# A Nanobody for an Acidic Carrier Domain: Design Steps and What They Teach

Our target was a carrier domain, a small helical protein of the kind that ferries chemical groups between enzymes. Its sequence, which may be one domain of a longer protein: MSTLSNAANDPIRDYIVQEFLAGEDAEDLTDDFDLIESTVVNSLGLVRLISWISDTYGIPVDDIPLEPAAYRTLADIRDFVGRAAPAVA

The site lay between L21 and V40, mostly in loops, with E37 and S38 in a helix. Two characters sat side by side there. E24, D25, E27, D28 and E37 offered negative charge, while L21, L29, F33 and V40 offered a greasy surface. A binder had to cope with both.

The binder was a nanobody, which normally grips through three loops: CDR1, CDR2 and CDR3. Its starting sequence: QVQLVESGGGLVQAGGSLRLSCAASGRTFSKLLMGWFRQAPGKEREFVAAIRGRRGRTYYADSVKGRFTISRDNAKNTVYLQMNSLKPEDTAVYYCAAGLNIFLAGLSEEAYNYWGQGTQVTVSS

Here is the predicted structure of the unmutated complex.
């Protein structure tokens, strides 16, 4: 099942499941599922998601992409967060 | 974009059976929310059945539970509605619908992004 191993250490996935899904069938949420076209994350949801990412990972708002395409999939979100998050001192 | 083509409608005696098919084509469709709706003359279009998710979870309107079965063949990108024990009140145009948000149960029209043209089912008494 696609959901098993990622839940233990996957805050982005956990946030999406909790805030945008009814909690049902999270196993169908794959890393390449289109969150934008499906409208799982709509315009207002995107604002919430950006704010949460900024707060959670300490990424300055000026460094966060604002275009929906940057948030199309879990893979896309993890990729930009991995590049933009401040290094641990 | 998804294109939907229904088939299998027709005239049938009460108590009979029909199997509707809906072939989906277009871009990637491996996990769509698929549903059937129907509209009788002078009535609003109503939910009949839906199938969603990798496990093929199904949902049915109370009026058809036990008589209708929705299924799909993901390899053929096709969904089916087996209609048994048909009644005159099942007479309607049946529409196939597809939705991109597979996390919805699909009980209302708002869940669906693409619609077929419909196929007529007539059940004579």
């Amino acid at each position: 099942m696609s959901t098993l191993s990622n839940a233990a250490n996957d805050p982005i996935r956990d946030y999406i499941v909790q805030e945008f899904l009814a909690g049902e069938d999270a196993e169908d949420l794959t890393d390449d599922f289109d969150l934008i076209e499906s409208t799982v994350v709509n315009s207002l949801g995107l604002v919430r998601l950006i704010s949460w990412i900024s707060d959670t990972y300490g990424i300055p708002v000026d460094d966060i992409p604002l275009e929906p395409a940057a948030y199309r999939t879990l893979a896309d979100i993890r990729d930009f967060v991995g590049r933009a998050a401040p290094a641990v001192a | 974009q998804v294109q939907l083509v229904e088939s299998g409608g027709g005239l049938v005696q009460a108590g009979g059976s029909l199997r509707l098919s809906c072939a989906a084509s277009g871009r990637t469709f491996s996990k769509l929310l698929m549903g059937w709706f129907r509209q009788a003359p002078g009535k609003e279009r109503e939910f009949v059945a839906a199938i969603r998710g990798r496990r093929g979870r199904t949902y049915y309107a109370d009026s058809v539970k036990g008589r209708f079965t929705i299924s799909r063949d993901n390899a053929k990108n096709t969904v089916y509605l087996q209609m048994n024990s048909l009644k005159p009140e099942d007479t309607a145009v049946y529409y196939c619908a597809a939705g991109l948000n597979i996390f919805l149960a699909g009980l209302s029209e708002e869940a669906y992004n693409y619609w077929g043209q419909g196929t007529q089912v007539t059940v004579s008494s």

Every structure here, and every verdict on binding, was computed; nothing was measured at the bench. The starting design had no modelled placement on the target that could be trusted, so its contacts were unknown. Residues are numbered straight along each chain.

1. The first step combined three swaps: K31R in CDR1, G53P in CDR2 and L100R in CDR3. What the old residues touched could not be said. Following K31R, G53P and L100R, the target was predicted to be bound worse than by the best design so far, so the starting design stayed. The new side chains had no dependable contacts either. L100R put a charge where a greasy residue had been, but the model doesn't show whether that mattered.

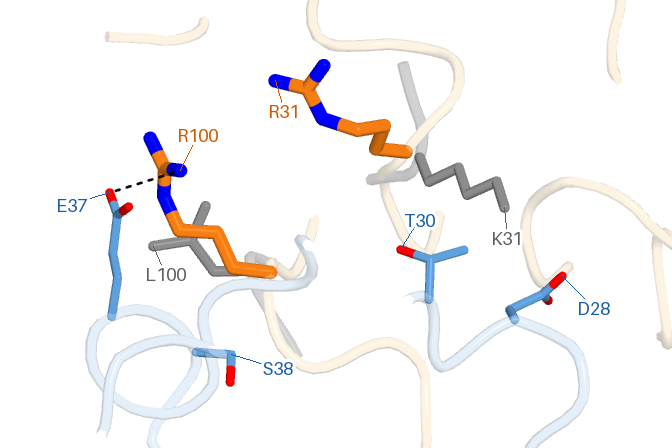
Close-up of K31R and L100R, with the old side chains gray, the new ones orange and target residues D28, T30, E37 and S38 blue. Here and below, any dashes link polar atoms that lie close in one sampled model; a bond that most other predictions lack is treated as absent in the text.

2. Next came R57V in CDR2, removing a positive charge, and L100Y in CDR3, trading a greasy chain for a larger aromatic one with a polar end. The old contacts were again unknown. After R57V and L100Y, the binder was predicted to show a loss in affinity relative to the best design so far, and neither swap was kept. No trustworthy placement emerged, so the contacts can't explain the loss.

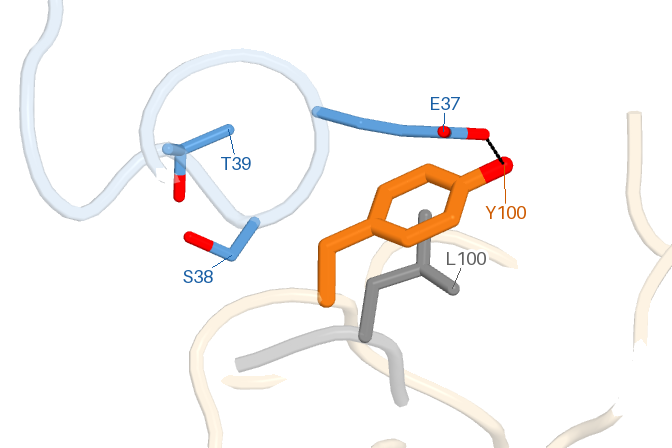
Close-up of L100Y, with target residues E37, S38 and T39.

3. This step took R52K and R55I in CDR2 with F103N in CDR3. One swap kept a positive charge, one replaced a charge with a greasy chain, and one replaced an aromatic ring with a small polar group. The starting contacts were still unresolved. Predicted binding after R52K, R55I and F103N was weaker, and the starting design stood. With no reliable contacts before or after, the three effects can't be separated.

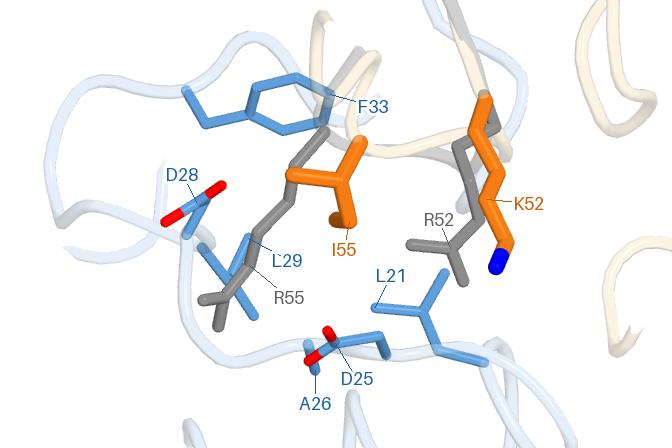
Close-up of R52K and R55I, the old binder laid onto the new pose, with target residues L21, D25, A26, D28, L29 and F33.

4. Here R55K exchanged one positive residue for another in CDR2, and I102V slightly shortened a greasy side chain in CDR3. Neither old residue had a known contact. Following R55K and I102V, the target was predicted to be bound better than by the best design so far, and both swaps were carried forward. A credible placement now appeared: K55 formed a salt bridge with the target's E27, and V102 rested against D28 and F33. Opposite charges plausibly helped at K55, though the two swaps share the credit.

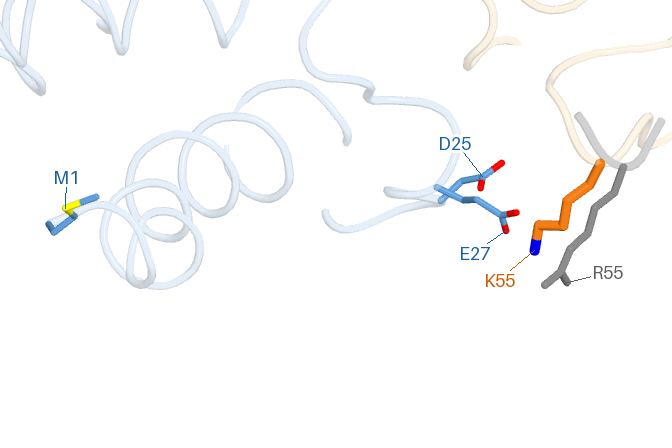
Close-up of R55K, with target residues M1, D25 and E27.

5. With contacts now visible, L100Y and F103L went into CDR3 together. L100 had been lying against E37 and S38, and F103 against L21, D28, L29, F33 and V40. After L100Y and F103L, the binder was predicted to show a large loss in affinity relative to the best design so far, which stayed unchanged. The trusted placement vanished. Losing F103's aromatic ring from a greasy patch may have contributed, but L100Y changed at the same time.

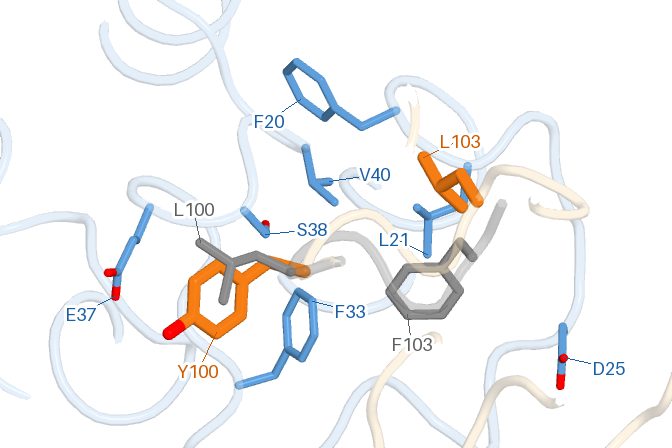
Close-up of L100Y and F103L, the variant laid onto the earlier design's pose, with target residues F20, L21, D25, F33, E37, S38 and V40.

6. Three CDR2 arginines became lysines: R52K, R54K and R57K. R52 had made only slight contact with D28, R54 had hydrogen-bonded to D28 through its backbone while touching T30, and R57 had no lasting contact. Predicted binding after R52K, R54K and R57K was stronger, and all three were carried forward. K52 now paired with E24, K54 kept its backbone bond but left T30, and K57 still touched nothing steadily. Elsewhere K55 added a salt bridge to D25, and N101 met S38, while V102 let go of F33. The new charge pairing at K52 is a likely contributor, not a proven cause.

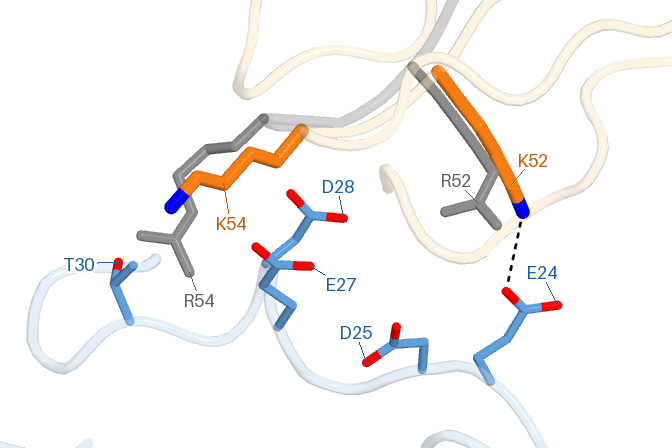
Close-up of R52K and R54K, with target residues E24, D25, E27, D28 and T30.

7. K52R reversed one of those changes, alongside N101S in CDR3. K52 had been paired with E24, and N101 had been touching S38. Following K52R and N101S, the target was predicted to be bound far worse than by the best design so far, so K52 and N101 remained. No reliable placement survived. Arginine keeps the positive charge, so charge alone doesn't explain the result, and the smaller S101 may be partly responsible.

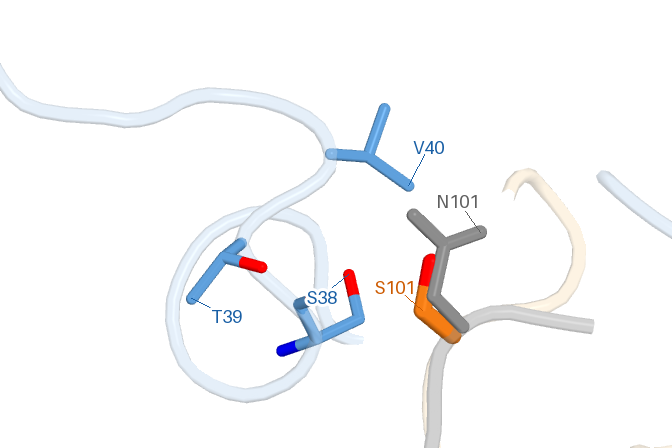
Close-up of N101S, the variant laid onto the earlier design's pose, with target residues S38, T39 and V40.

8. K31S removed a positive charge from CDR1, and L100K added one in CDR3. K31 had been bridged to the target's D32, and L100 had covered E37 and S38. After K31S and L100K, the binder was predicted to show a loss in affinity relative to the best design so far, and neither was kept. S31 made no lasting contact, and K100 held E37 but not S38. V102 regained F33, yet K55 lost D25 and N101 lost S38. Fewer charge pairs fit the decline, but the swaps were not tested apart.

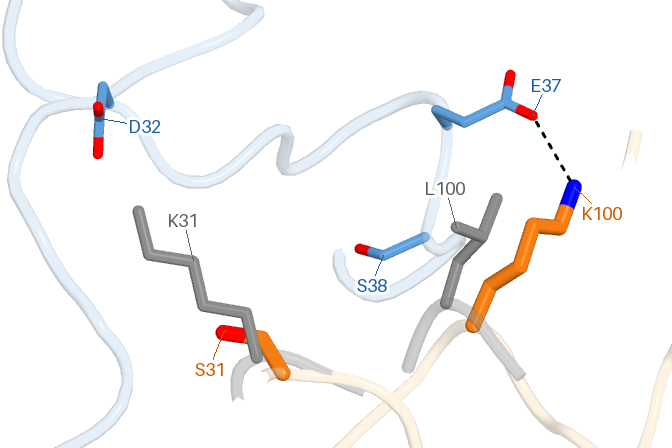
Close-up of K31S and L100K, with target residues D32, E37 and S38.

9. L100T and N101S made two neighbouring CDR3 side chains smaller. L100 had been in contact with E37 and S38, and N101 with S38. Predicted binding after L100T and N101S was much weaker, and the best design so far was retained. The model no longer gave a dependable placement. Lost bulk at this edge of the site is a reasonable suspicion, shared between the two positions.

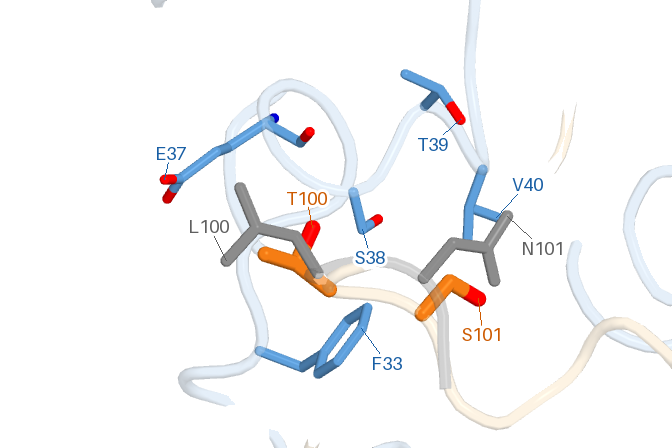
Close-up of L100T and N101S, with target residues F33, E37, S38, T39 and V40.

10. L100A cut the leucine back to a small stub, and Y114R replaced an aromatic residue near the end of CDR3 with a charged one. L100 had spanned E37 and S38, while Y114 had only grazed E37. Following L100A and Y114R, the target was predicted to be bound far worse than by the best design so far, and both were dropped. A100 still reached S38 but not E37, and R114 had no steady partner. K52 also lost E24, as did F103. The shorter side chain explains the reduced reach at 100, but not necessarily the whole loss.

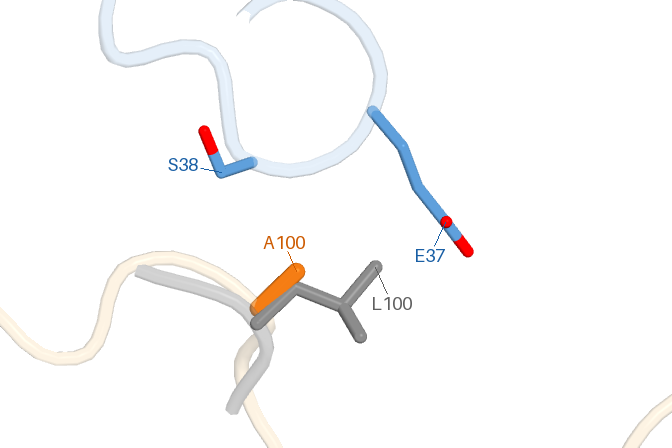
Close-up of L100A, with target residues E37 and S38.

11. Three adjacent or nearby CDR3 positions changed: L100F, N101Q and F103I. L100 had touched E37 and S38, N101 had touched S38, and F103 had reached L21, E24, A26, D28, L29, F33 and V40. After L100F, N101Q and F103I, the binder was predicted to show a large loss in affinity relative to the best design so far, which was left as it was. None of the new residues had a trustworthy contact. I103 is greasy but not aromatic, so greasiness alone may not suffice there.

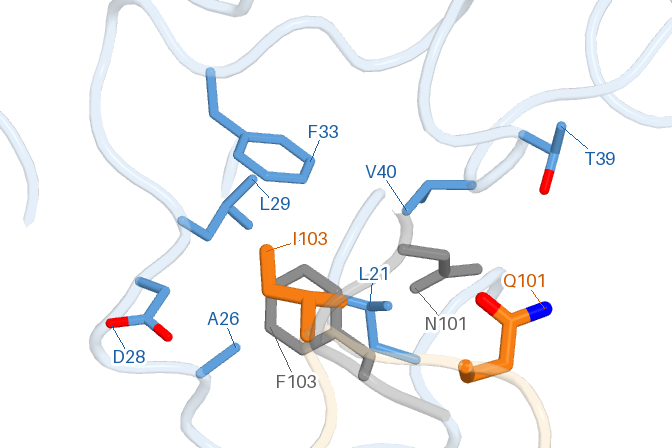
Close-up of N101Q and F103I, with target residues L21, A26, D28, L29, F33, T39 and V40.

12. L100N brought in a polar side chain, and N101Y a bulky aromatic one. The old L100 had leaned on E37 and S38, and the old N101 on S38. Predicted binding after L100N and N101Y was much weaker, so neither went forward. The credible placement was gone. A polar N100 gives up greasy surface and Y101 needs more room; either could have hurt.

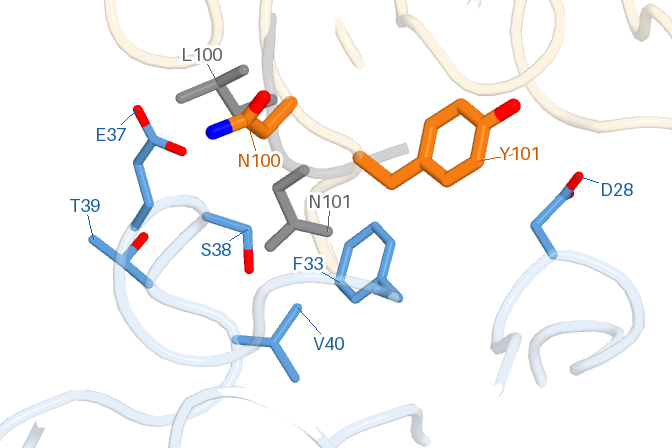
Close-up of L100N and N101Y, the variant laid onto the earlier design's pose, with target residues D28, F33, E37, S38, T39 and V40.

13. S30L turned a small polar CDR1 residue into a greasy one, and N101H placed a ring in CDR3. S30 had made marginal contact with D28, and N101 had been against S38. Following S30L and N101H, the target was predicted to be bound far worse than by the best design so far, which was kept. No contacts could be relied on afterwards. Leucine offers nothing polar to D28, though H101 may matter as much.

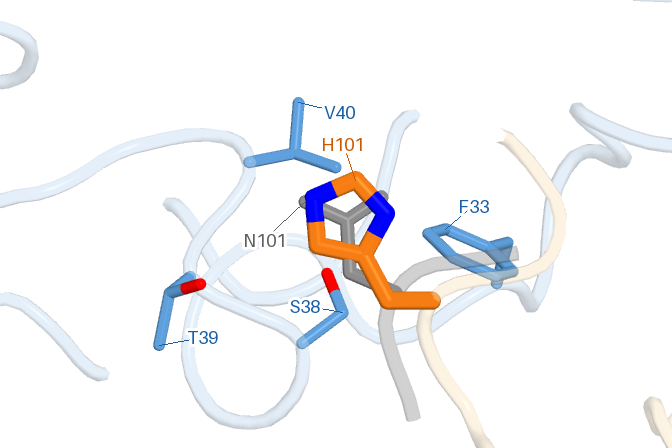
Close-up of N101H, with target residues F33, S38, T39 and V40.

14. G53N added a side chain in CDR2, while F103W enlarged the aromatic residue in CDR3. G53 had come only lightly against D28; F103 had covered L21, E24, A26, D28, L29, F33 and V40. After G53N and F103W, the binder was predicted to show a large loss in affinity relative to the best design so far, and both were set aside. The reliable placement disappeared. Tryptophan is aromatic but larger, so size may have been a problem, as may the added bulk at 53.

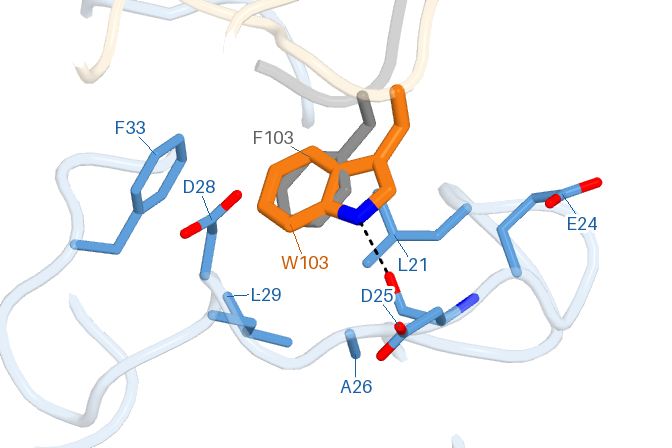
Close-up of F103W, with target residues L21, E24, D25, A26, D28, L29 and F33.

15. F29V in CDR1 and A111Q in CDR3 both changed residues without a steady target contact. Predicted binding after F29V and A111Q was stronger, and both joined the best design so far. Yet V29 and Q111 also had no lasting contact, and K31 lost its salt bridge with D32. The direct contacts don't explain this gain.

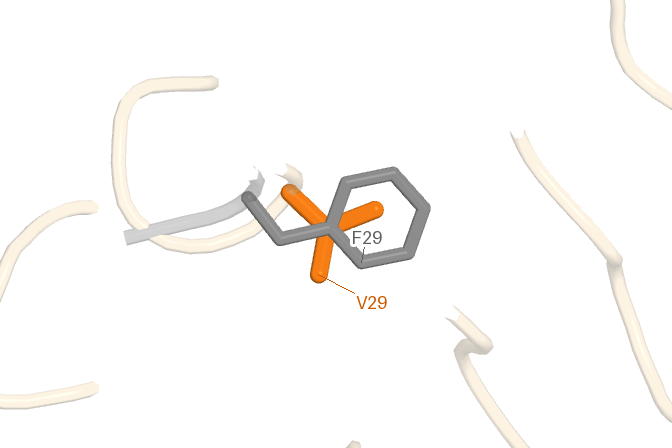
Close-up of F29V, with no target residue close enough to be drawn.

16. G53Q, N101D and Y114N were tried together. G53 had scarcely met D28, N101 now lay against V40, and Y114 had skimmed E37. Following G53Q, N101D and Y114N, the target was predicted to be bound far worse than by the best design so far, so all three were discarded. No placement could be trusted. D101 adds negative charge near an acidic site, a plausible but unisolated penalty.

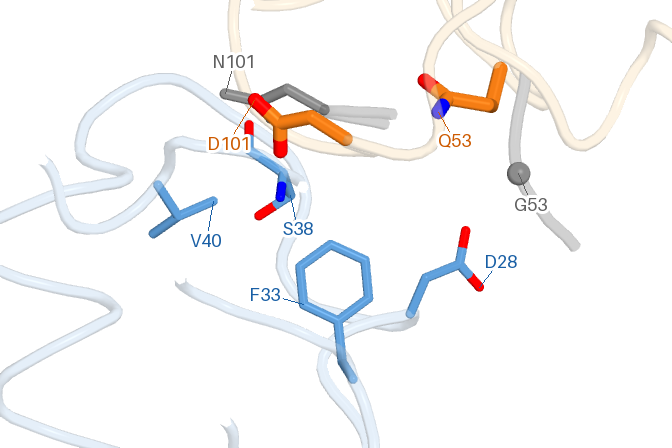
Close-up of G53Q and N101D, with target residues D28, F33, S38 and V40.

17. N101G stripped away a side chain, and F103V swapped an aromatic ring for a small greasy group. N101 had touched V40, and F103 had spanned L21, E24, D28, L29, F33 and V40. After N101G and F103V, the binder was predicted to show a large loss in affinity relative to the best design so far, which remained in place. Dependable contacts were lost. Both swaps removed bulk, which may be why.

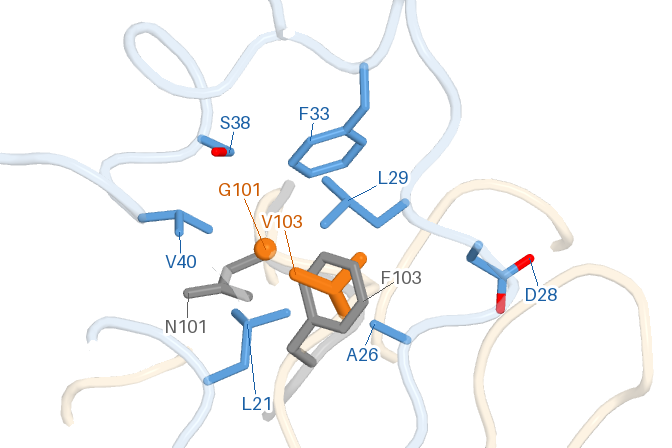
Close-up of N101G and F103V, with target residues L21, A26, D28, L29, F33, S38 and V40.

18. G53P put a proline in CDR2, and F103Y added a polar hydroxyl to the aromatic ring in CDR3. G53 had made faint contact with D28, while F103 still covered L21, E24, D28, L29, F33 and V40. Predicted binding after G53P and F103Y was much weaker, and neither was adopted. The model again offered no reliable placement. The hydroxyl may suit the greasy patch poorly, but proline could also have disturbed the loop.

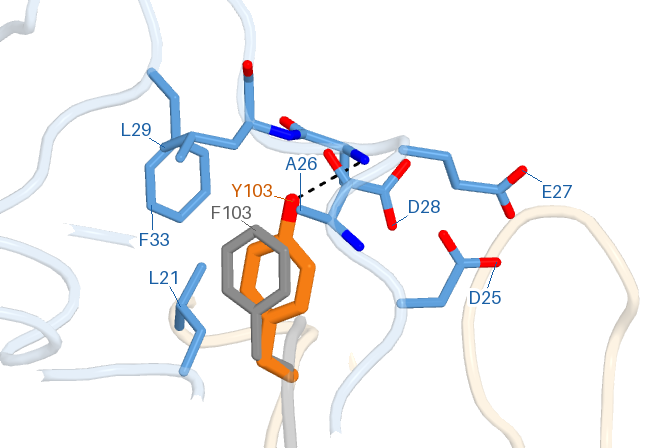
Close-up of F103Y, with target residues L21, D25, A26, E27, D28, L29 and F33.

The overall best was therefore the design from step 15, predicted to bind far better than the starting design. Its sequence: QVQLVESGGGLVQAGGSLRLSCAASGRTVSKLLMGWFRQAPGKEREFVAAIKGKKGKTYYADSVKGRFTISRDNAKNTVYLQMNSLKPEDTAVYYCAAGLNVFLAGLSEEQYNYWGQGTQVTVSS

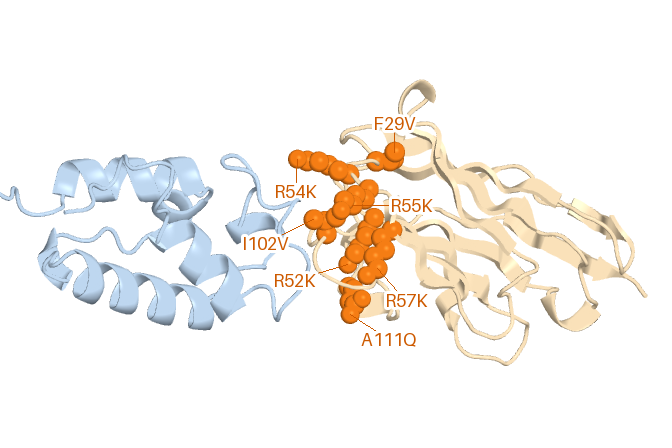
The whole final complex, with the target pale blue, the binder pale orange and the side chains that differ from the start shown as orange spheres.

So what does this target want from a binder? The predictions favor a greasy anchor flanked by positive charge. F103 is the anchor, reaching L21, L29, F33 and V40. Asparagine, leucine, isoleucine, tryptophan, valine and tyrosine all fared worse there, though always alongside other swaps. Beside it, L100 covers E37 and S38, and no polar, charged, smaller or aromatic replacement helped. N101, now against V40, is best left alone on this evidence, and V102 adds contact with D28.

In CDR2, the predictions favor lysine at 52 and 55, facing E24 and E27. Position 54 works through its backbone bond to D28, so its side chain may matter less. In CDR1, R27, never varied, pairs with E37. K31 looks less essential, since its salt bridge vanished in a design predicted to improve.

What to avoid is less certain, because every step combined swaps. Still, the predictions give no support for replacing F103, L100 or N101, for adding a side chain at G53, or for returning K52 to arginine.